The target is the thiosulfate sulfurtransferase PspE from Gimesia, and the binder is a 65-residue helical minibinder.

Target sequence: MSTIGRNDLQQLLASCSDLKLLEVLPETAYQEYHLRGAINIPLDADFESELSVQCPDKKQTIVVYGLNFECDVSRQALARLSELGYENIYHYEPGKVDWKAAQLPVEYGSAAPTPLEKEQGFLFLISLTQIPLFDLLTI

Starting binder: QDYEKELKQAFSKEELERYGKEYFESYNKRHGYDPELEEMYKKDPAAFYAYMYEKYYNEYEQQQQ

Predicted complex (target, then binder):
Amino acid sequence: MSTIGRNDLQQLLASCSDLKLLEVLPETAYQEYHLRGAINIPLDADFESELSVQCPDKKQTIVVYGLNFECDVSRQALARLSELGYENIYHYEPGKVDWKAAQLPVEYGSAAPTPLEKEQGFLFLISLTQIPLFDLLTI
Amino acid sequence: QDYEKELKQAFSKEELERYGKEYFESYNKRHGYDPELEEMYKKDPAAFYAYMYEKYYNEYEQQQQ
Repeated sequence: MSTIGRNDLQQLLASCSDLKLLEVLPETAYQEYHLRGAINIPLDADFESELSVQCPDKKQTIVVYGLNFECDVSRQALARLSELGYENIYHYEPGKVDWKAAQLPVEYGSAAPTPLEKEQGFLFLISLTQIPLFDLLTI
Repeated sequence: QDYEKELKQAFSKEELERYGKEYFESYNKRHGYDPELEEMYKKDPAAFYAYMYEKYYNEYEQQQQ
């Protein structure tokens, strides 16, 4: 288990093609921005079950990150991964604030949203702006 | 490195103020109250965040050597 900075992470991403890059913050933080190629596995009640689905190989290289140097969530996720038997874990401790401050590549939003999720987001904007573009599909 | 400049290029003042508030609250919980840090935070939360970011980075680099 190793703590790494921005340069080590860049080298690791370049040399390890099957690495899993995990943001462990809540979905809302992930959608605000995240490291390019990162998946979101929030540290919540579903953390272990989500890991078993998305990271089933416990020998795979995993990089975990959170918001910044003070982020307690990423430290707790790191400990939980170790307890669950993951063998090759790196902690990008400076977090995504550091990555974006260095002008390294980020992405926005979730994975490709479902049609219903797009409509719900758009319906919220219509309510705020009163634009009648889509039929309101409420759930 | 000029960490304050990096942060201001990447984030709005409102985002840096939010990070400063979150950092200050978490820091006090883990490390205890520091009146000088509180004064700095109250004066300019965004500048406080930049200060703590640089301070932590310097300590982090020393630990890597």

The site on PspE combines nonpolar side chains (L67, F69, P94, V97, A101) with acidic ones (E32, E70, E93, D98), basic ones (R6, K100) and the short stretch from T3 to G5. All structures and outcomes here come from computation, not experiment. Each trial alters the running best, which at first is the starting binder.

## Trial 1: Y60→L

Q: How does Y60→L rate as a change to binding?

A: Neutral, by prediction. The binder's Y60, in helix 4, lies against target G5 and hydrogen-bonds to its backbone. Leucine makes no lasting contact, though a new hydrogen bond from binder Y53 to target R6 may compensate. Tyrosine stays.

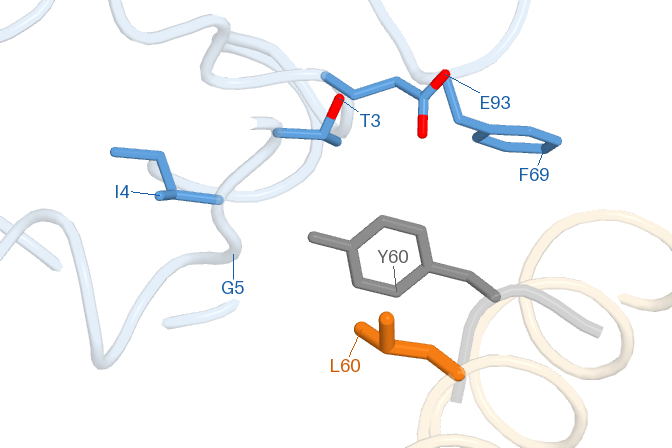
Y60→L, with the old side chain in gray, the new one in orange and target T3, I4, G5, F69 and E93 in blue. In every panel, a dashed line is a polar contact in that particular model; only those that persist from model to model count as bonds in the text.

## Trial 2: F11→L

Q: Which way does predicted affinity move with F11→L?

A: Downward. F11 reaches from a binder loop to target Y33, V97 and K100. Leucine keeps only K100, and the lost coverage seems to outweigh gains elsewhere, including a salt bridge from binder E15 to target K100.

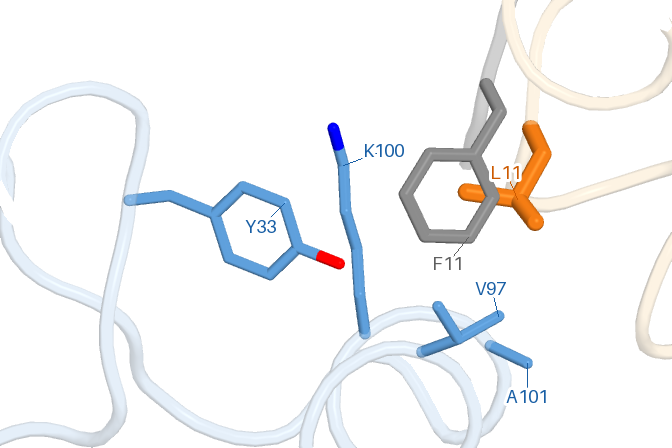
F11→L beside target Y33, V97, K100 and A101.

## Trial 3: A10→L

Q: After A10→L, how does the binder compare with the running best?

A: It is predicted to bind far worse. The binder's A10, in helix 1, rests against target K100. Leucine may fit poorly there, but the variant cannot be placed reliably on the target, so its contacts offer no explanation.

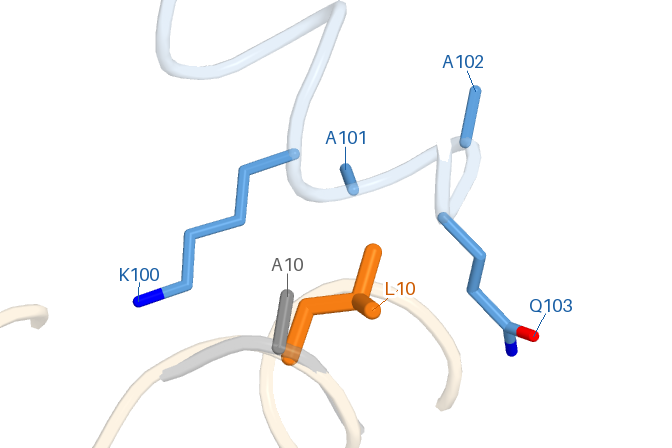
A10→L overlaid on the earlier design's pose, with target K100, A101, A102 and Q103.

## Trial 4: Y60→N

Q: Gain, loss or no change from Y60→N?

A: No real change is predicted. Small, polar asparagine gives up the contact with target G5, just as leucine does. This suggests that tyrosine's hydrogen bond adds little in the starting binder.

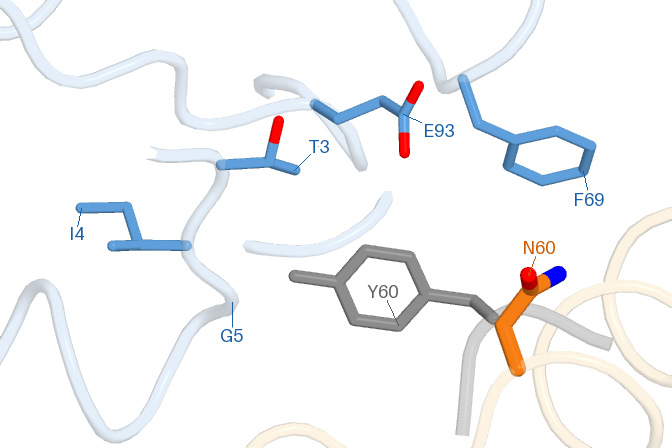
Y60→N with target T3, I4, G5, F69 and E93.

## Trial 5: F11→M

Q: Could you say whether F11→M is favorable for binding?

A: No, it is modelled as unfavorable. Methionine still reaches target V97 and K100 but misses Y33. A flexible nonpolar chain apparently cannot stand in for the broad face of an aromatic ring.

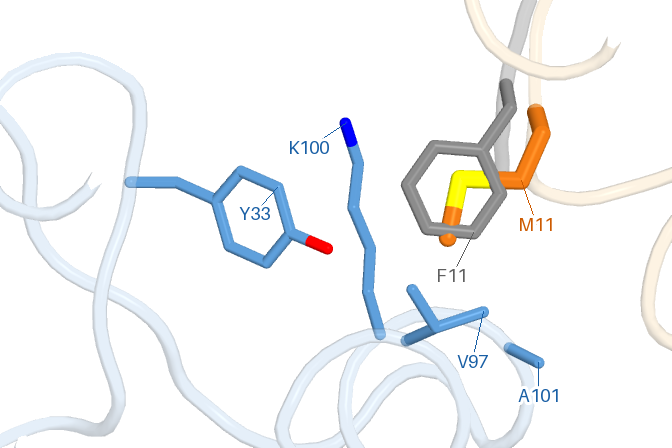
F11→M near target Y33, V97, K100 and A101.

## Trial 6: A50→Y

Q: How would you rate A50→Y?

A: Harmful, according to the prediction. Neither alanine nor tyrosine at this helix 4 position touches the target consistently. The only new contact, between binder A10 and target A101, does not explain the decline.

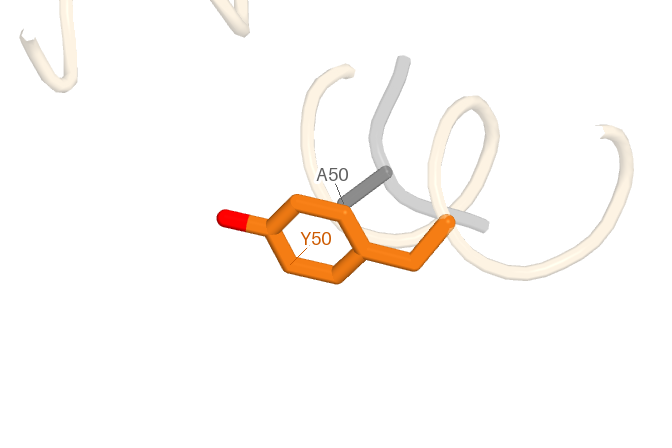
A50→Y, with no target residue close enough to draw.

## Trial 7: L7→G + F11→L + Y56→F

Q: Where does L7→G + F11→L + Y56→F take the computed affinity?

A: Sharply downward. Glycine removes binder L7's light touch on target V97 and A101 and may loosen helix 1. Leucine at 11 again loses target Y33 and V97. Phenylalanine at 56 meets target F69, E93 and P94 but lacks the hydroxyl that bonds to E93.

F11→L alone costs less, so the other substitutions probably add to the damage, in unknown shares.

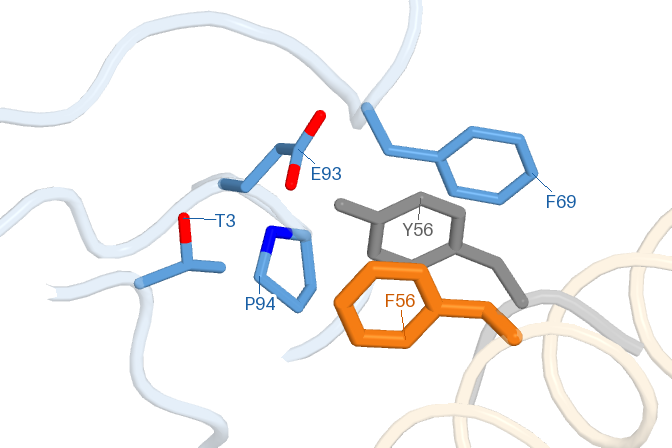
Y56→F with target T3, F69, E93 and P94, the old binder overlaid on the new pose.

## Trial 8: F11→V

Q: With F11→V, how does binding compare with the running best?

A: It is expected to be weaker. Short, branched valine holds none of phenylalanine's contacts with target Y33, V97 and K100. Like leucine and methionine, it suggests that this position needs size and shape as well as hydrophobicity.

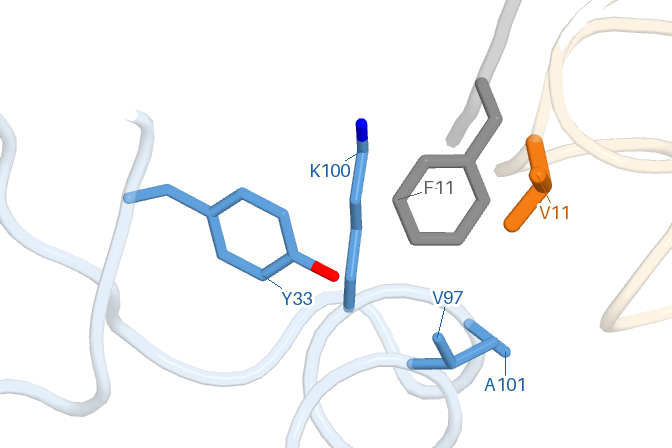
F11→V alongside target Y33, V97, K100 and A101.

## Trial 9: Y60→H

Q: Does Y60→H bring a gain, a loss or no change?

A: Essentially no change in predicted binding. Histidine's smaller, polar ring lets go of target G5, while binder Y53 picks up a hydrogen bond to target R6. The starting binder remains the running best.

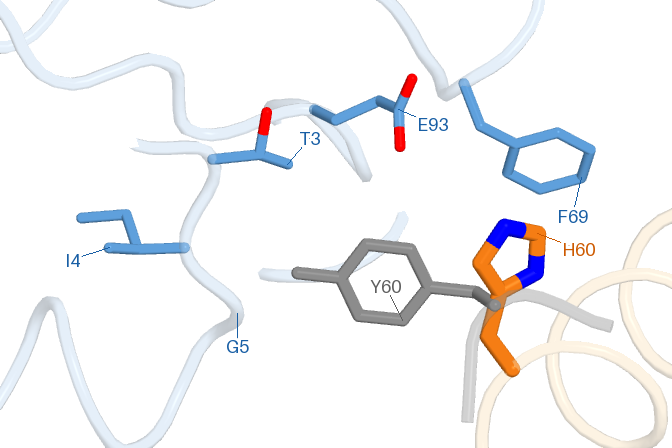
Y60→H near target T3, I4, G5, F69 and E93.

## Trial 10: Y56→R

Q: Is Y56→R a favorable change for binding?

A: Yes, it is predicted to be favorable. The binder's Y56, in helix 4, lies against target F69 and E93 and hydrogen-bonds to the latter. Arginine keeps the F69 contact and forms a salt bridge with E93. Its long chain and positive tip probably suit a ring that sits beside an acid. Y56→R joins the running best.

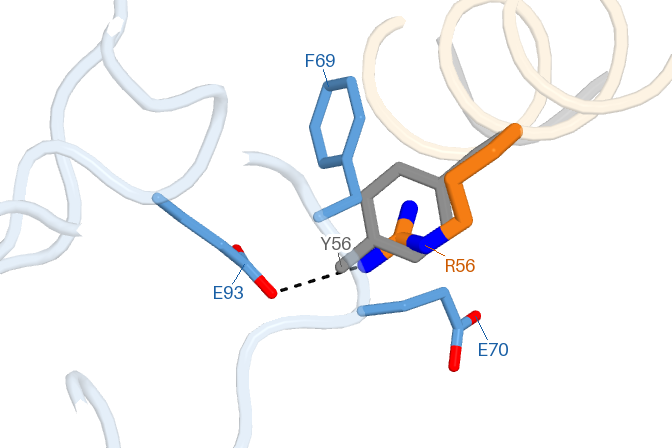
Y56→R with target F69, E70 and E93.

## Trial 11: Y49→W

Q: How does Y49→W rate?

A: Very harmful to modelled binding. The binder's Y49, in helix 4, touches target V97 and hydrogen-bonds to target N68, but tryptophan keeps only V97. Other links also go, including binder E6's salt bridge to target R6 and binder Y53's hydrogen bond to target D98. New contacts appear elsewhere, suggesting that the larger ring shifts the interface into a poorer fit.

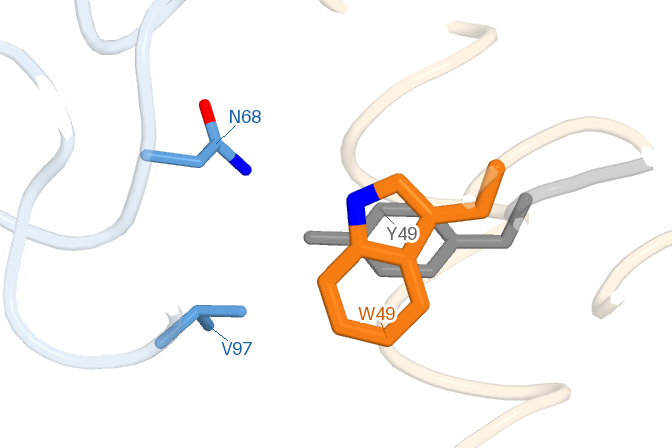
Y49→W beside target N68 and V97.

## Trial 12: Y60→F

Q: In which direction does Y60→F move the expected affinity?

A: Upward. In the current running best, Y60 touches target T3, F69 and P94 and hydrogen-bonds to the backbone of I4 and G5. Phenylalanine cannot make those bonds, but nestles against all of these residues. The hydroxyl may cost more to take out of water than its bonds repay. Y60→F is carried forward with Y56→R.

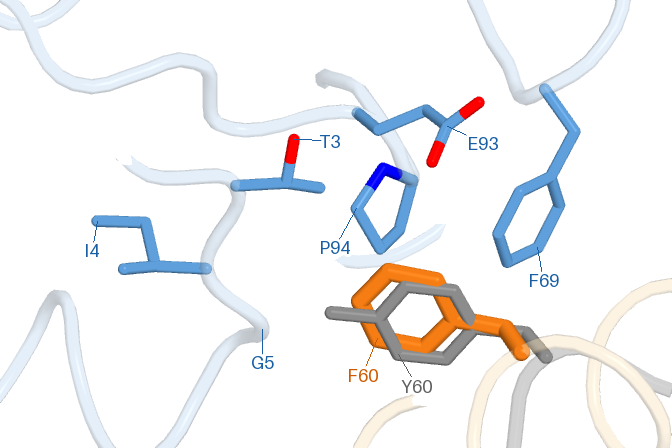
Y60→F among target T3, I4, G5, F69, E93 and P94.

## Trial 13: E15→R + R18→Y + E22→K

Q: Following E15→R + R18→Y + E22→K, how does the binder compare with the running best?

A: It is predicted to bind worse. All three positions lie in helix 2. Arginine at 15 turns a like-charge encounter with target E32 into a salt bridge, but tyrosine at 18 abandons the existing bridge to that residue. Lysine at 22 loses a faint contact with target L67. The relocated bridge may be a poor trade, though no single substitution can be blamed.

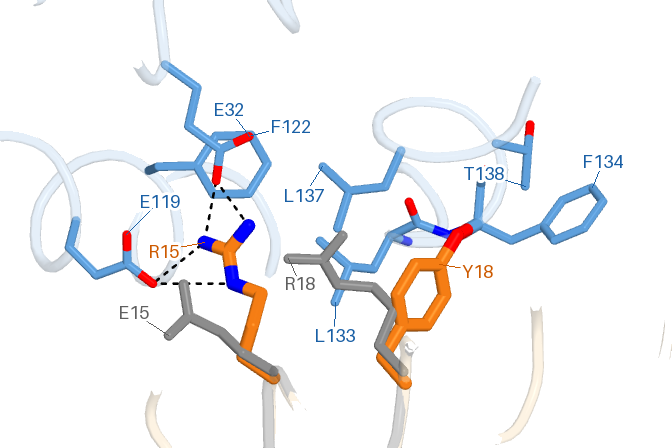
E15→R + R18→Y with target residues including E32, E119 and F122, the old binder overlaid on the new pose.

## Trial 14: A10→E

Q: Gain, loss or no change from A10→E?

A: A predicted loss. Glutamate keeps alanine's contact with target K100 and adds others, including a salt bridge to K100 and a hydrogen bond to target Q103. However, binder E6, Q9 and Y19 lose their links to target A101, Q103 and Y33, respectively. Together with the leucine result, this suggests that larger side chains disturb the fit here.

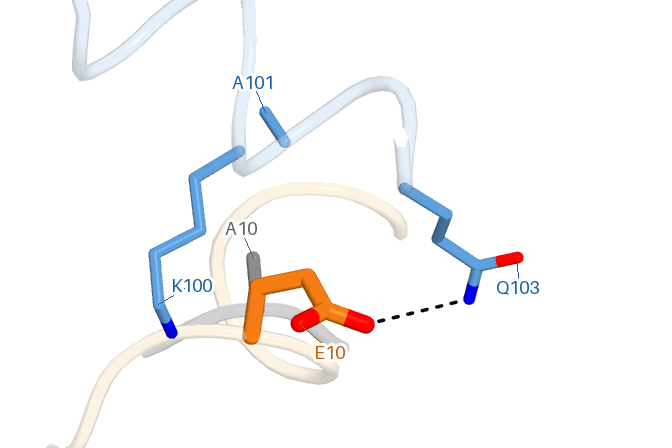
A10→E beside target K100, A101 and Q103.

## Trial 15: Q9→R

Q: Would you call Q9→R favorable for binding?

A: It is computed to be neutral. Arginine, in helix 1, preserves glutamine's hydrogen bond to target Q103 and also bonds to the backbone of target A101. Binder E6 loses its salt bridge to target R6, perhaps cancelling the benefit. Glutamine stays.

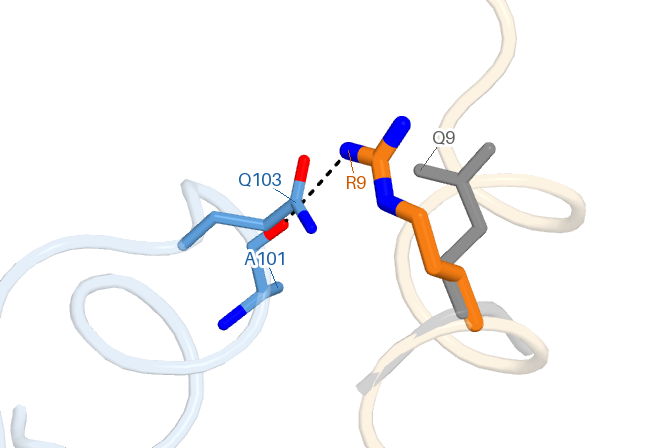
Q9→R with target A101 and Q103.

## Trial 16: R18→K

Q: What rating does R18→K get?

A: Neutral, the prediction says. Lysine keeps the positive charge but only grazes target E32, where arginine forms a salt bridge. New hydrogen bonds from binder Y23 and Y57 to target E70 and D98, respectively, may make up the difference. Arginine stays.

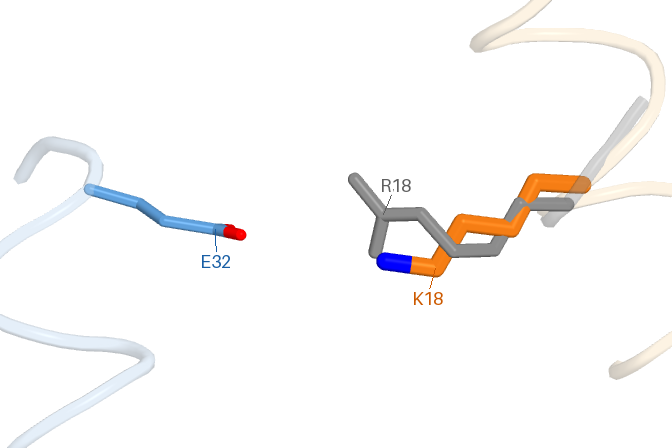
R18→K near target E32.

## Trial 17: E6→I + Y19→L + Y23→N

Q: Which way does modelled affinity go with E6→I + Y19→L + Y23→N?

A: Upward, and all three are kept. Isoleucine in helix 1 retains the contact with target A101 but drops the salt bridge to target R6. In helix 2, leucine still covers target L67 and V97 without tyrosine's hydrogen bond to target Y33, and asparagine merely brushes target E70, which Y23 leans on.

Lost contacts do not explain an improvement. Burying fewer polar groups may help, but no substitution can be credited alone.

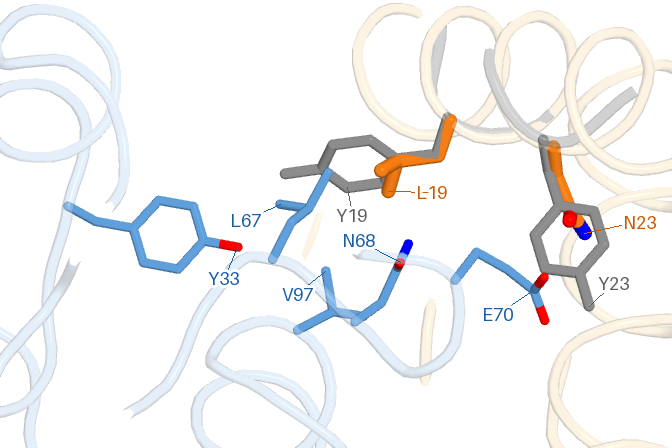
Y19→L + Y23→N with target Y33, L67, N68, E70 and V97.

## The overall best

The best design carries E6→I + Y19→L + Y23→N + Y56→R + Y60→F. It is predicted to bind far better than the starting binder, and its interface is modelled with confidence.

Final binder: QDYEKILKQAFSKEELERLGKENFESYNKRHGYDPELEEMYKKDPAAFYAYMYEKRYNEFEQQQQ

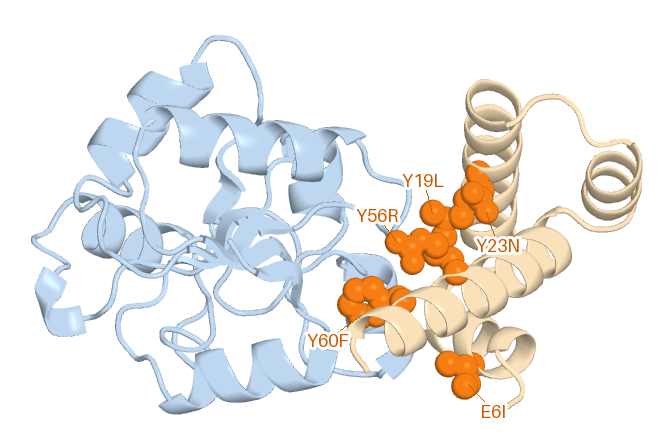
The final complex, with the target in pale blue, the binder in pale orange and the substituted side chains as orange spheres.

## What this target wants

On binder helix 4, the predictions favor arginine at 56, pairing with target E93 beside F69, and phenylalanine at 60, covering the surface around target G5, F69 and P94. They prefer tyrosine to tryptophan at 49, where it reaches target N68 and V97. Binder Y53, Y57 and R30 supply polar links to target D98, R6 and E70, respectively, though no trial varies them.

Near target K100, the predictions favor a small alanine at binder position 10 and an aromatic phenylalanine at 11. Either arginine or lysine serves at 18, facing target E32. Binder I6, L19 and N23 are supported only as a set.

The changes to avoid are larger side chains at 10, extra bulk at 49 or 50, and aliphatic replacements at 11. An added salt bridge or hydrogen bond does not ensure better predicted binding, so check what the rest of the interface gives up to make it.